Biochemist: The target is a TlpA family protein disulfide reductase from Pseudomonadota.

Target sequence: MNSGTRGQRRFFLGALLCCLLQSAWAFKEGAPAPAVEAKTLDGKSFKLSGEMGRVVIVNFWASWCAPCRQEMPALESYYQLHKAEGLRVLAISMDEPADDATVRELMRAYGFPAALQRDADFKAYGRIWRMPMTFVIDRQGVLRKDGSVGEPKVDLPLLEKIVTPLLQAAN

Starting nanobody, numbered sequentially: DVQLVESGGGVVQPGGSLRLSCVASGYTFSLYSMGWYRQAPGKEREKVAHIFTGGTTYYADSAKGRFTISRDESKNTVYLQMNSLRPEDTAAYYCRAHDDFIFISYWGQGTLVTVSS

Structural biologist: All the structures are computer models, and the effects on binding are predicted from them rather than measured.

Biochemist: The first candidate is F103->K in the binder's CDR3, where the phenylalanine rests against the target's W64, M94 and M131. Is predicted binding up, down or flat?

Structural biologist: Far down, with no reliable pose. Burying a charge among those nonpolar side chains is probably costly. The starting design stays the parent.

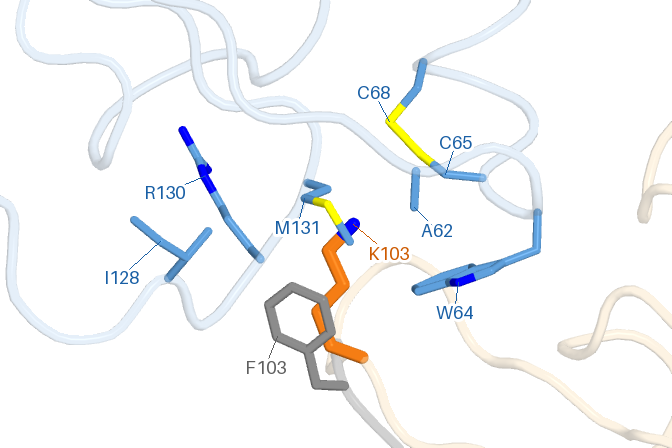
F103->K overlaid on the parent's pose near target W64, I128 and M131, with the old side chain gray, the new one orange and target residues blue. Only one of the repeated predictions is pictured each time, with dashes for its possible hydrogen bonds; the discussion ignores those that don't recur across predictions.

Biochemist: The binder's S33, in CDR1, hydrogen-bonds to the backbone of target W64. Which way is S33->M expected to shift affinity?

Structural biologist: Sharply downward, and the complex cannot be modelled with confidence. Methionine has no hydroxyl to make that bond and may be too long for the space.

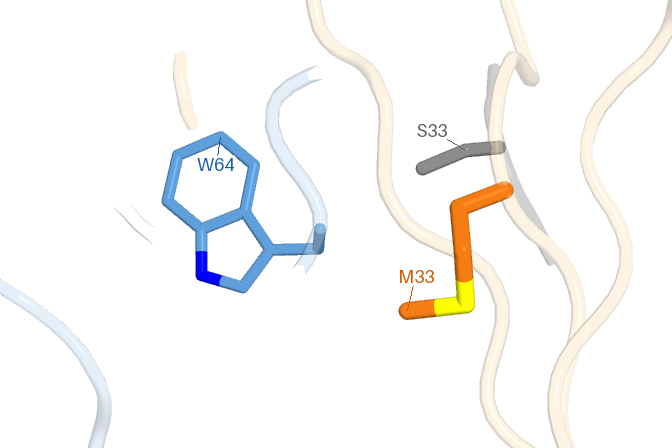
S33->M beside target W64.

Biochemist: In CDR3, I102 only grazes the target's W64 and W129. Is I102->M predicted to undermine what the parent does well?

Structural biologist: No, it keeps pace. The methionine makes no lasting contact with the target, so the position seems peripheral. The parent is unchanged.

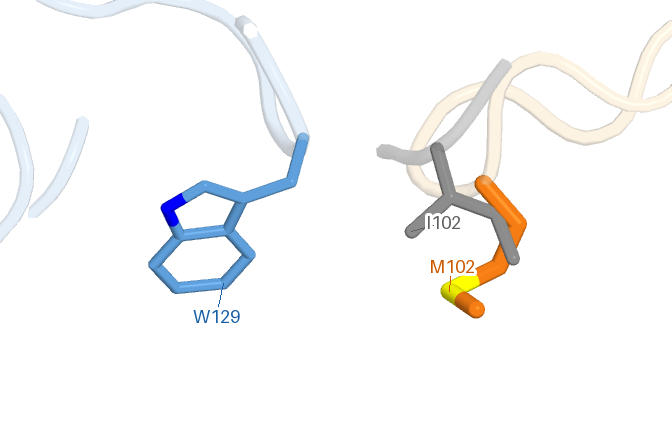
I102->M near target W129.

Biochemist: Y58, in CDR2, lies against T102 and L106 of a target helix and hydrogen-bonds to its E105. Is Y58->A good or bad for predicted binding?

Structural biologist: Bad, and the pose becomes uncertain. A methyl group presumably cannot replace either the ring's broad surface or its hydrogen bond.

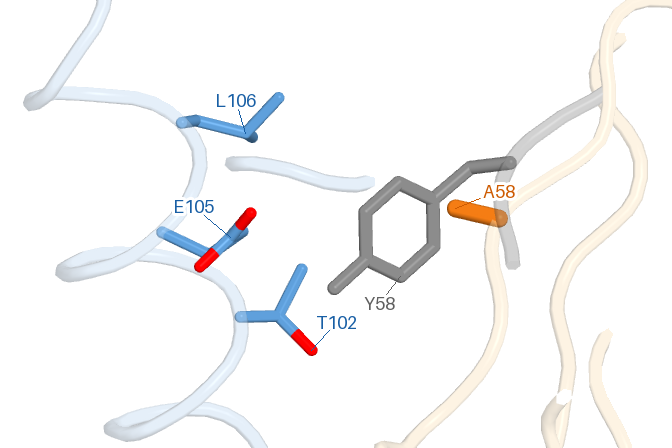
Y58->A with target T102, E105 and L106.

Biochemist: Back at the binder's S33, with its bond to the target's W64 backbone, does S33->Y tighten or loosen modelled binding?

Structural biologist: Loosens it, by the look of it. Tyrosine leans on W64, but the backbone bond goes, and the binder's H50 loses touch with that tryptophan. Taken with methionine, this suggests the site suits a small polar residue.

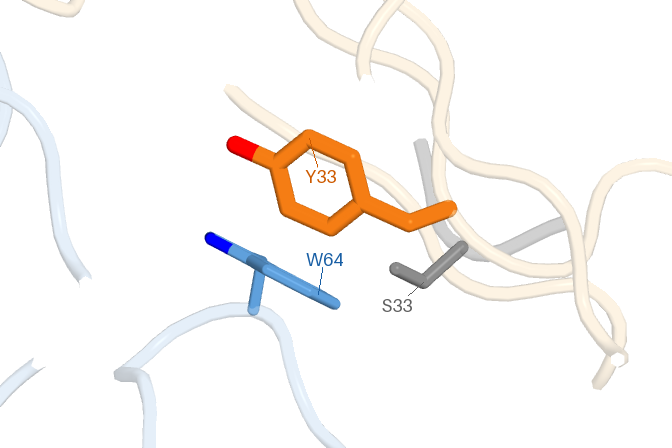
S33->Y next to target W64.

Biochemist: H50, in CDR2, sits against target W64 in the parent. Up, down or flat for H50->F?

Structural biologist: Predicted binding is far down, and no convincing pose emerges. Phenylalanine keeps a flat ring, so histidine's smaller size or polar nitrogens may be what matters.

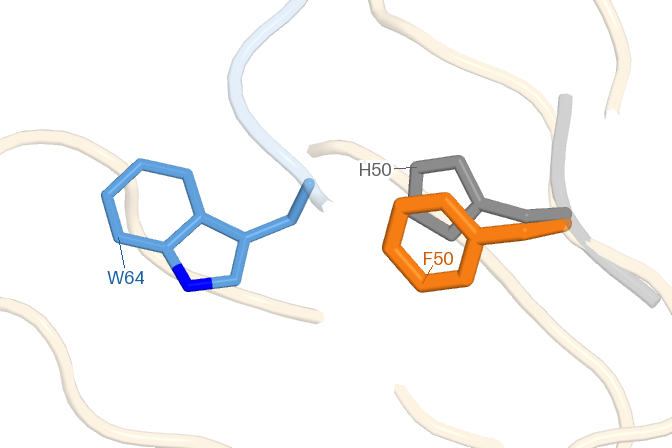
H50->F alongside target W64.

Biochemist: The binder's R96, at the base of CDR3, forms salt bridges with the target's E96 and D99. In which direction does R96->H move predicted affinity?

Structural biologist: Steeply downward, leaving no dependable pose. Histidine is shorter and mostly neutral, so it probably cannot satisfy that acidic patch.

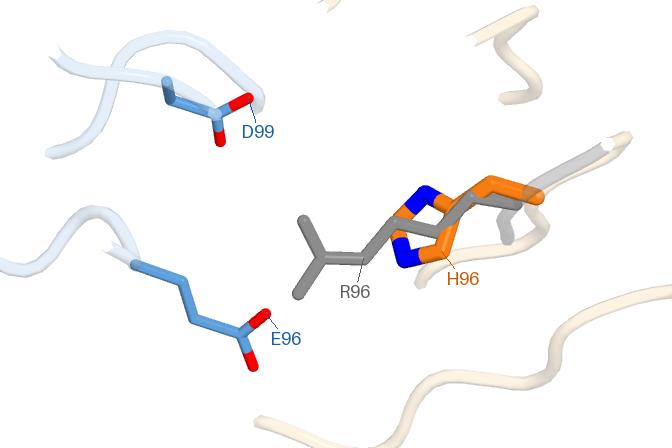
R96->H with target E96 and D99.

Biochemist: F52, in CDR2, touches the target's W64, C65, A66 and R69. Does F52->I undermine the parent's predicted binding?

Structural biologist: No, it builds on it, and this candidate becomes the parent. Isoleucine keeps W64, A66 and R69 while letting go of C65. The binder's S33 now also nestles against W64, its H50 trades W64 for target S63, and its F103 gains a backbone hydrogen bond with target W129. Meanwhile, binder Y58 loses its bond to E105, and binder D61 its salt bridge to R108. The smaller side chain may let the nanobody settle more comfortably around W64.

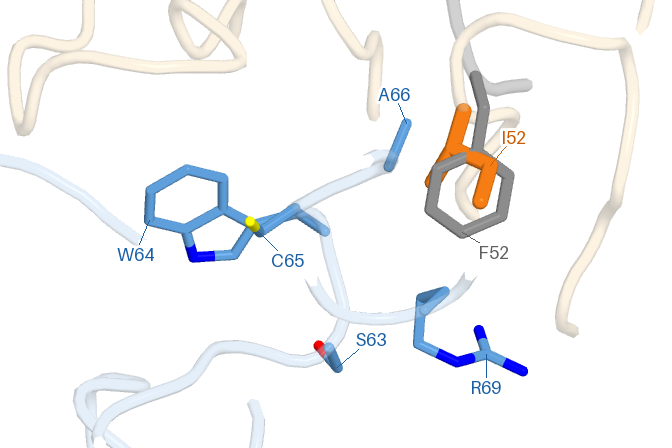
F52->I among target W64, C65, A66 and R69.

Biochemist: In this parent, CDR3's D100 rests on target P67. Is D100->L good or bad in the models?

Structural biologist: Very bad, with no trustworthy pose. The contact doesn't explain it, since leucine ought to suit a proline. The aspartate might help shape the loop.

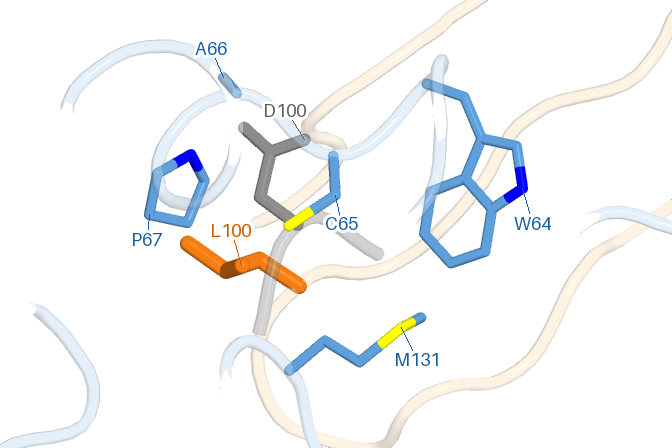
D100->L overlaid on the parent's pose near target W64, P67 and M131.

Biochemist: The binder's Y58 now rests just on target T102. With Y58->V, is binding expected to tighten or loosen?

Structural biologist: It appears to loosen. Valine still reaches T102, and the binder's H50 gains a hydrogen bond to the target's S63 backbone. Like alanine, though, valine probably covers too little of the helix.

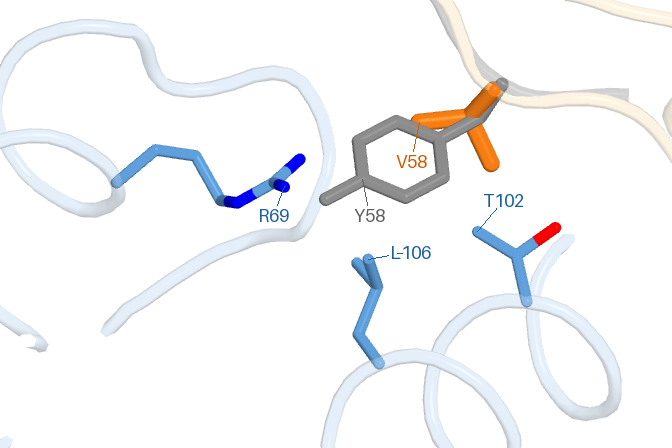
Y58->V with target R69, T102 and L106.

Biochemist: CDR3's F101 lies on target P67 and makes a backbone-to-backbone hydrogen bond with M131. Is predicted binding up, down or flat with F101->L?

Structural biologist: Down. Leucine loses both interactions and merely brushes target R130, although the binder's Y58 picks up a hydrogen bond to T102. The ring on the proline may be what holds the loop in place for backbone pairing.

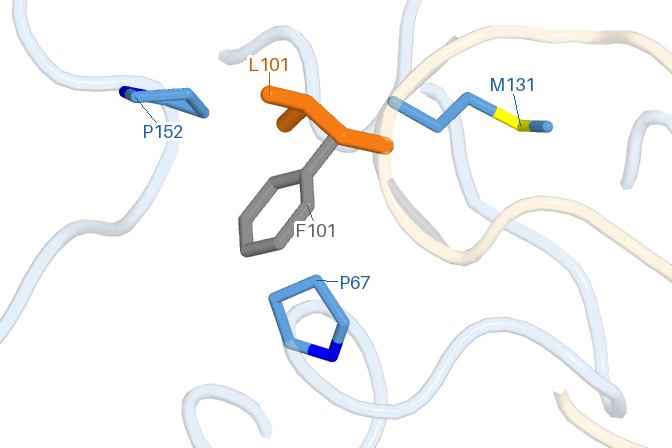
F101->L near target P67, M131 and P152.

Biochemist: And F101->A, replacing that same ring over target P67, next to the M131 backbone bond? Which way does computed affinity go?

Structural biologist: A long way downward. Alanine only skims the target's R130 and M131. It fares worse than leucine, consistent with a need for nonpolar bulk, ideally aromatic.

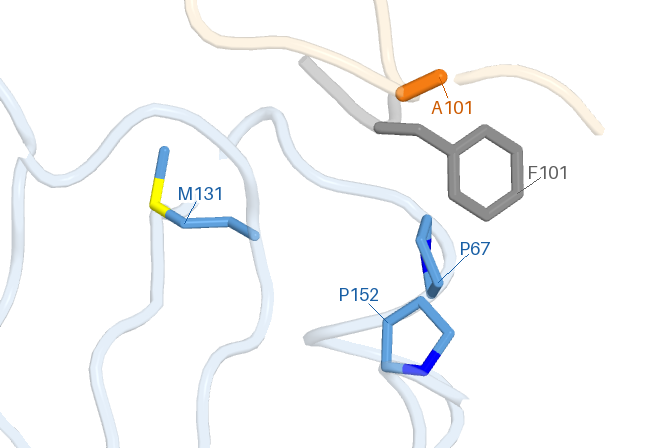
F101->A near target P67, M131 and P152.

Biochemist: The binder's H50 now sits against target S63. Is H50->V expected to undermine the parent?

Structural biologist: Yes, severely, and the models find no firm pose. Both an aromatic and a small aliphatic replacement do poorly, so histidine's combination of shape and polarity likely suits this spot.

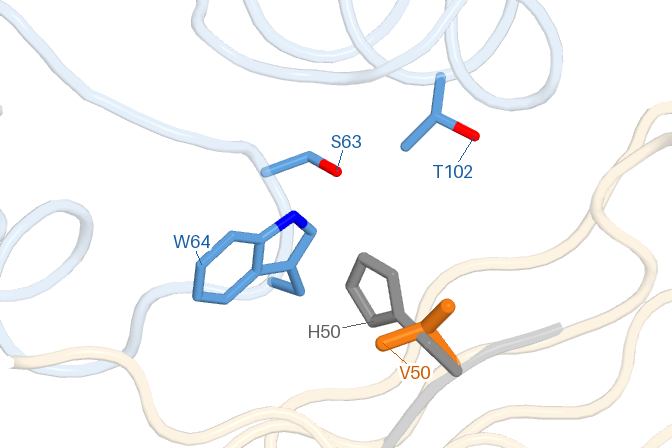
H50->V overlaid on the parent's pose by target S63, W64 and T102.

Biochemist: The binder's F103 now contacts the target's W64, M94, W129 and M131, and its backbone bonds to that of W129. Good or bad for predicted binding: F103->M?

Structural biologist: Good, and it joins I52 in the new parent. Methionine keeps the same partners and the backbone bond, so the contacts alone don't explain the gain. A flexible nonpolar chain may fit the pocket more snugly, without the charge that lysine brings.

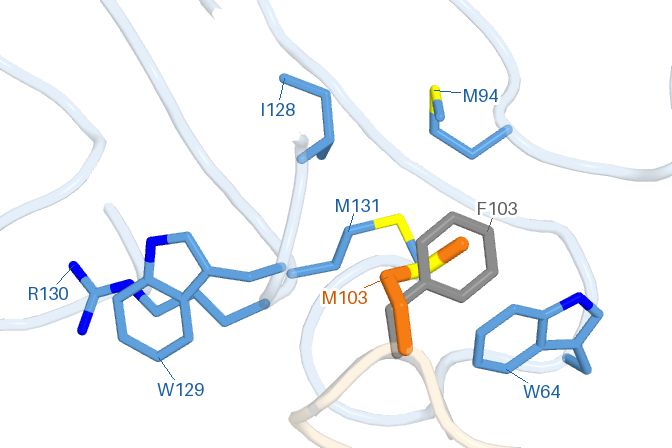
F103->M among target W64, M94, W129 and M131.

Biochemist: In this parent, Y58 both rests on target T102 and hydrogen-bonds to it. Does Y58->Q tighten or loosen modelled binding?

Structural biologist: It seems to loosen it greatly. Glutamine touches the target's T102 and L106 but makes no hydrogen bond. Across the interface, the binder's F101 loses both P67 and its backbone bond with M131. A ring at 58 may therefore help steady the whole binder.

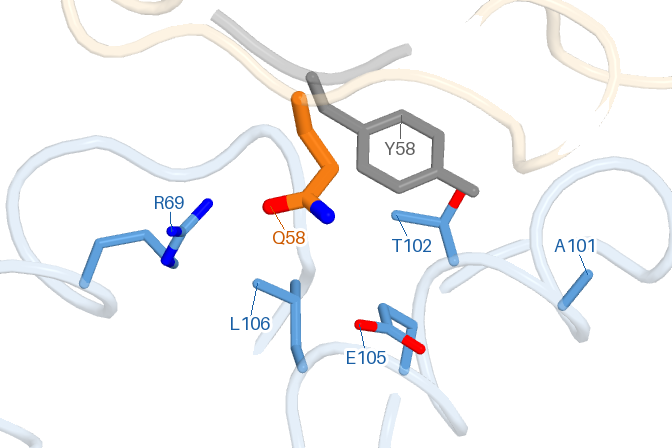
Y58->Q with target T102, E105 and L106.

Biochemist: What about Y58->W, replacing the same tyrosine on target T102? Up, down or flat?

Structural biologist: Predicted binding is up, and the mutation is carried forward. Tryptophan spreads over the target's A101, T102 and E105 and hydrogen-bonds to E105. A broad ring with a hydrogen-bond donor apparently suits this helix, a combination that alanine, valine and glutamine all lack.

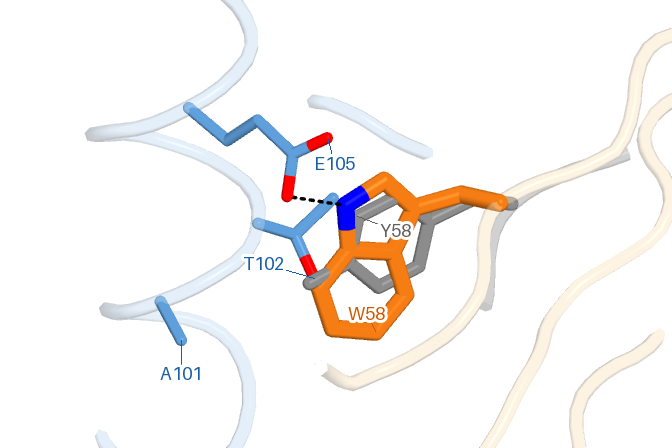
Y58->W against target A101, T102 and E105.

Biochemist: The binder's H98, in CDR3, lies against target W64. In which direction is H98->Y predicted to shift affinity?

Structural biologist: Strongly downward, so the parent stands. Tyrosine still touches W64, and the binder's R96 even regains a salt bridge with target D99. The contacts don't account for the drop, though the larger ring could crowd the loop.

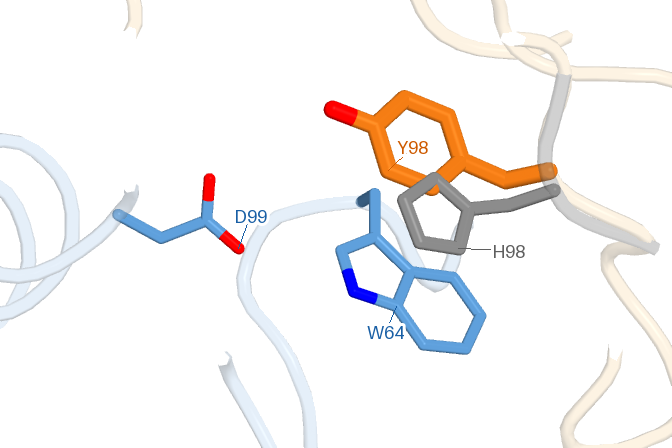
H98->Y with target W64 and D99.

Biochemist: Which design comes out best overall?

Structural biologist: The one carrying F52->I, F103->M and Y58->W. It is predicted to bind far better than the start, and its interface is modelled with confidence.

Final sequence: DVQLVESGGGVVQPGGSLRLSCVASGYTFSLYSMGWYRQAPGKEREKVAHIITGGTTWYADSAKGRFTISRDESKNTVYLQMNSLRPEDTAAYYCRAHDDFIMISYWGQGTLVTVSS

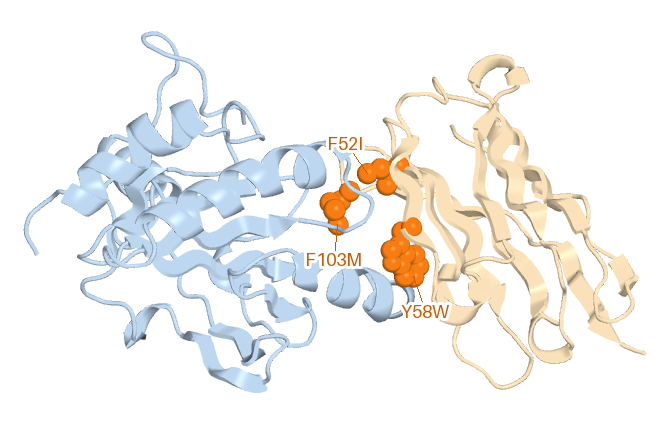
The whole final complex, with the target pale blue, the binder pale orange and the side chains that differ from the start as orange spheres.

Biochemist: So what does this target want from a binder?

Structural biologist: The predictions favor a close fit around its W64, with a small hydrogen-bonding serine at binder position 33, a compact isoleucine at 52, histidine at 98 and a flexible, nonpolar methionine at 103. Histidine is also preferred at 50, beside target S63. In CDR3, they favor keeping D100 and F101 near the target's P67, along with backbone pairing to its loop at W129, while binder position 102 tolerates methionine as well as isoleucine.

The target's helix around T102 and E105 appears to want a large aromatic donor at binder position 58, with tryptophan the best of those tried. Its acidic residues are met by positive charges: binder R96 pairs with E96, and framework K47 and K64 pair with D99 and E105. Framework Y37 also bonds to D99, though none of these framework residues is tested by mutation.

The models argue against a charge at binder position 103, bulk at 33, a larger ring at 98, nonpolar replacements at 50 or 100, giving up the arginine at 96, and removing the rings at 58 or 101.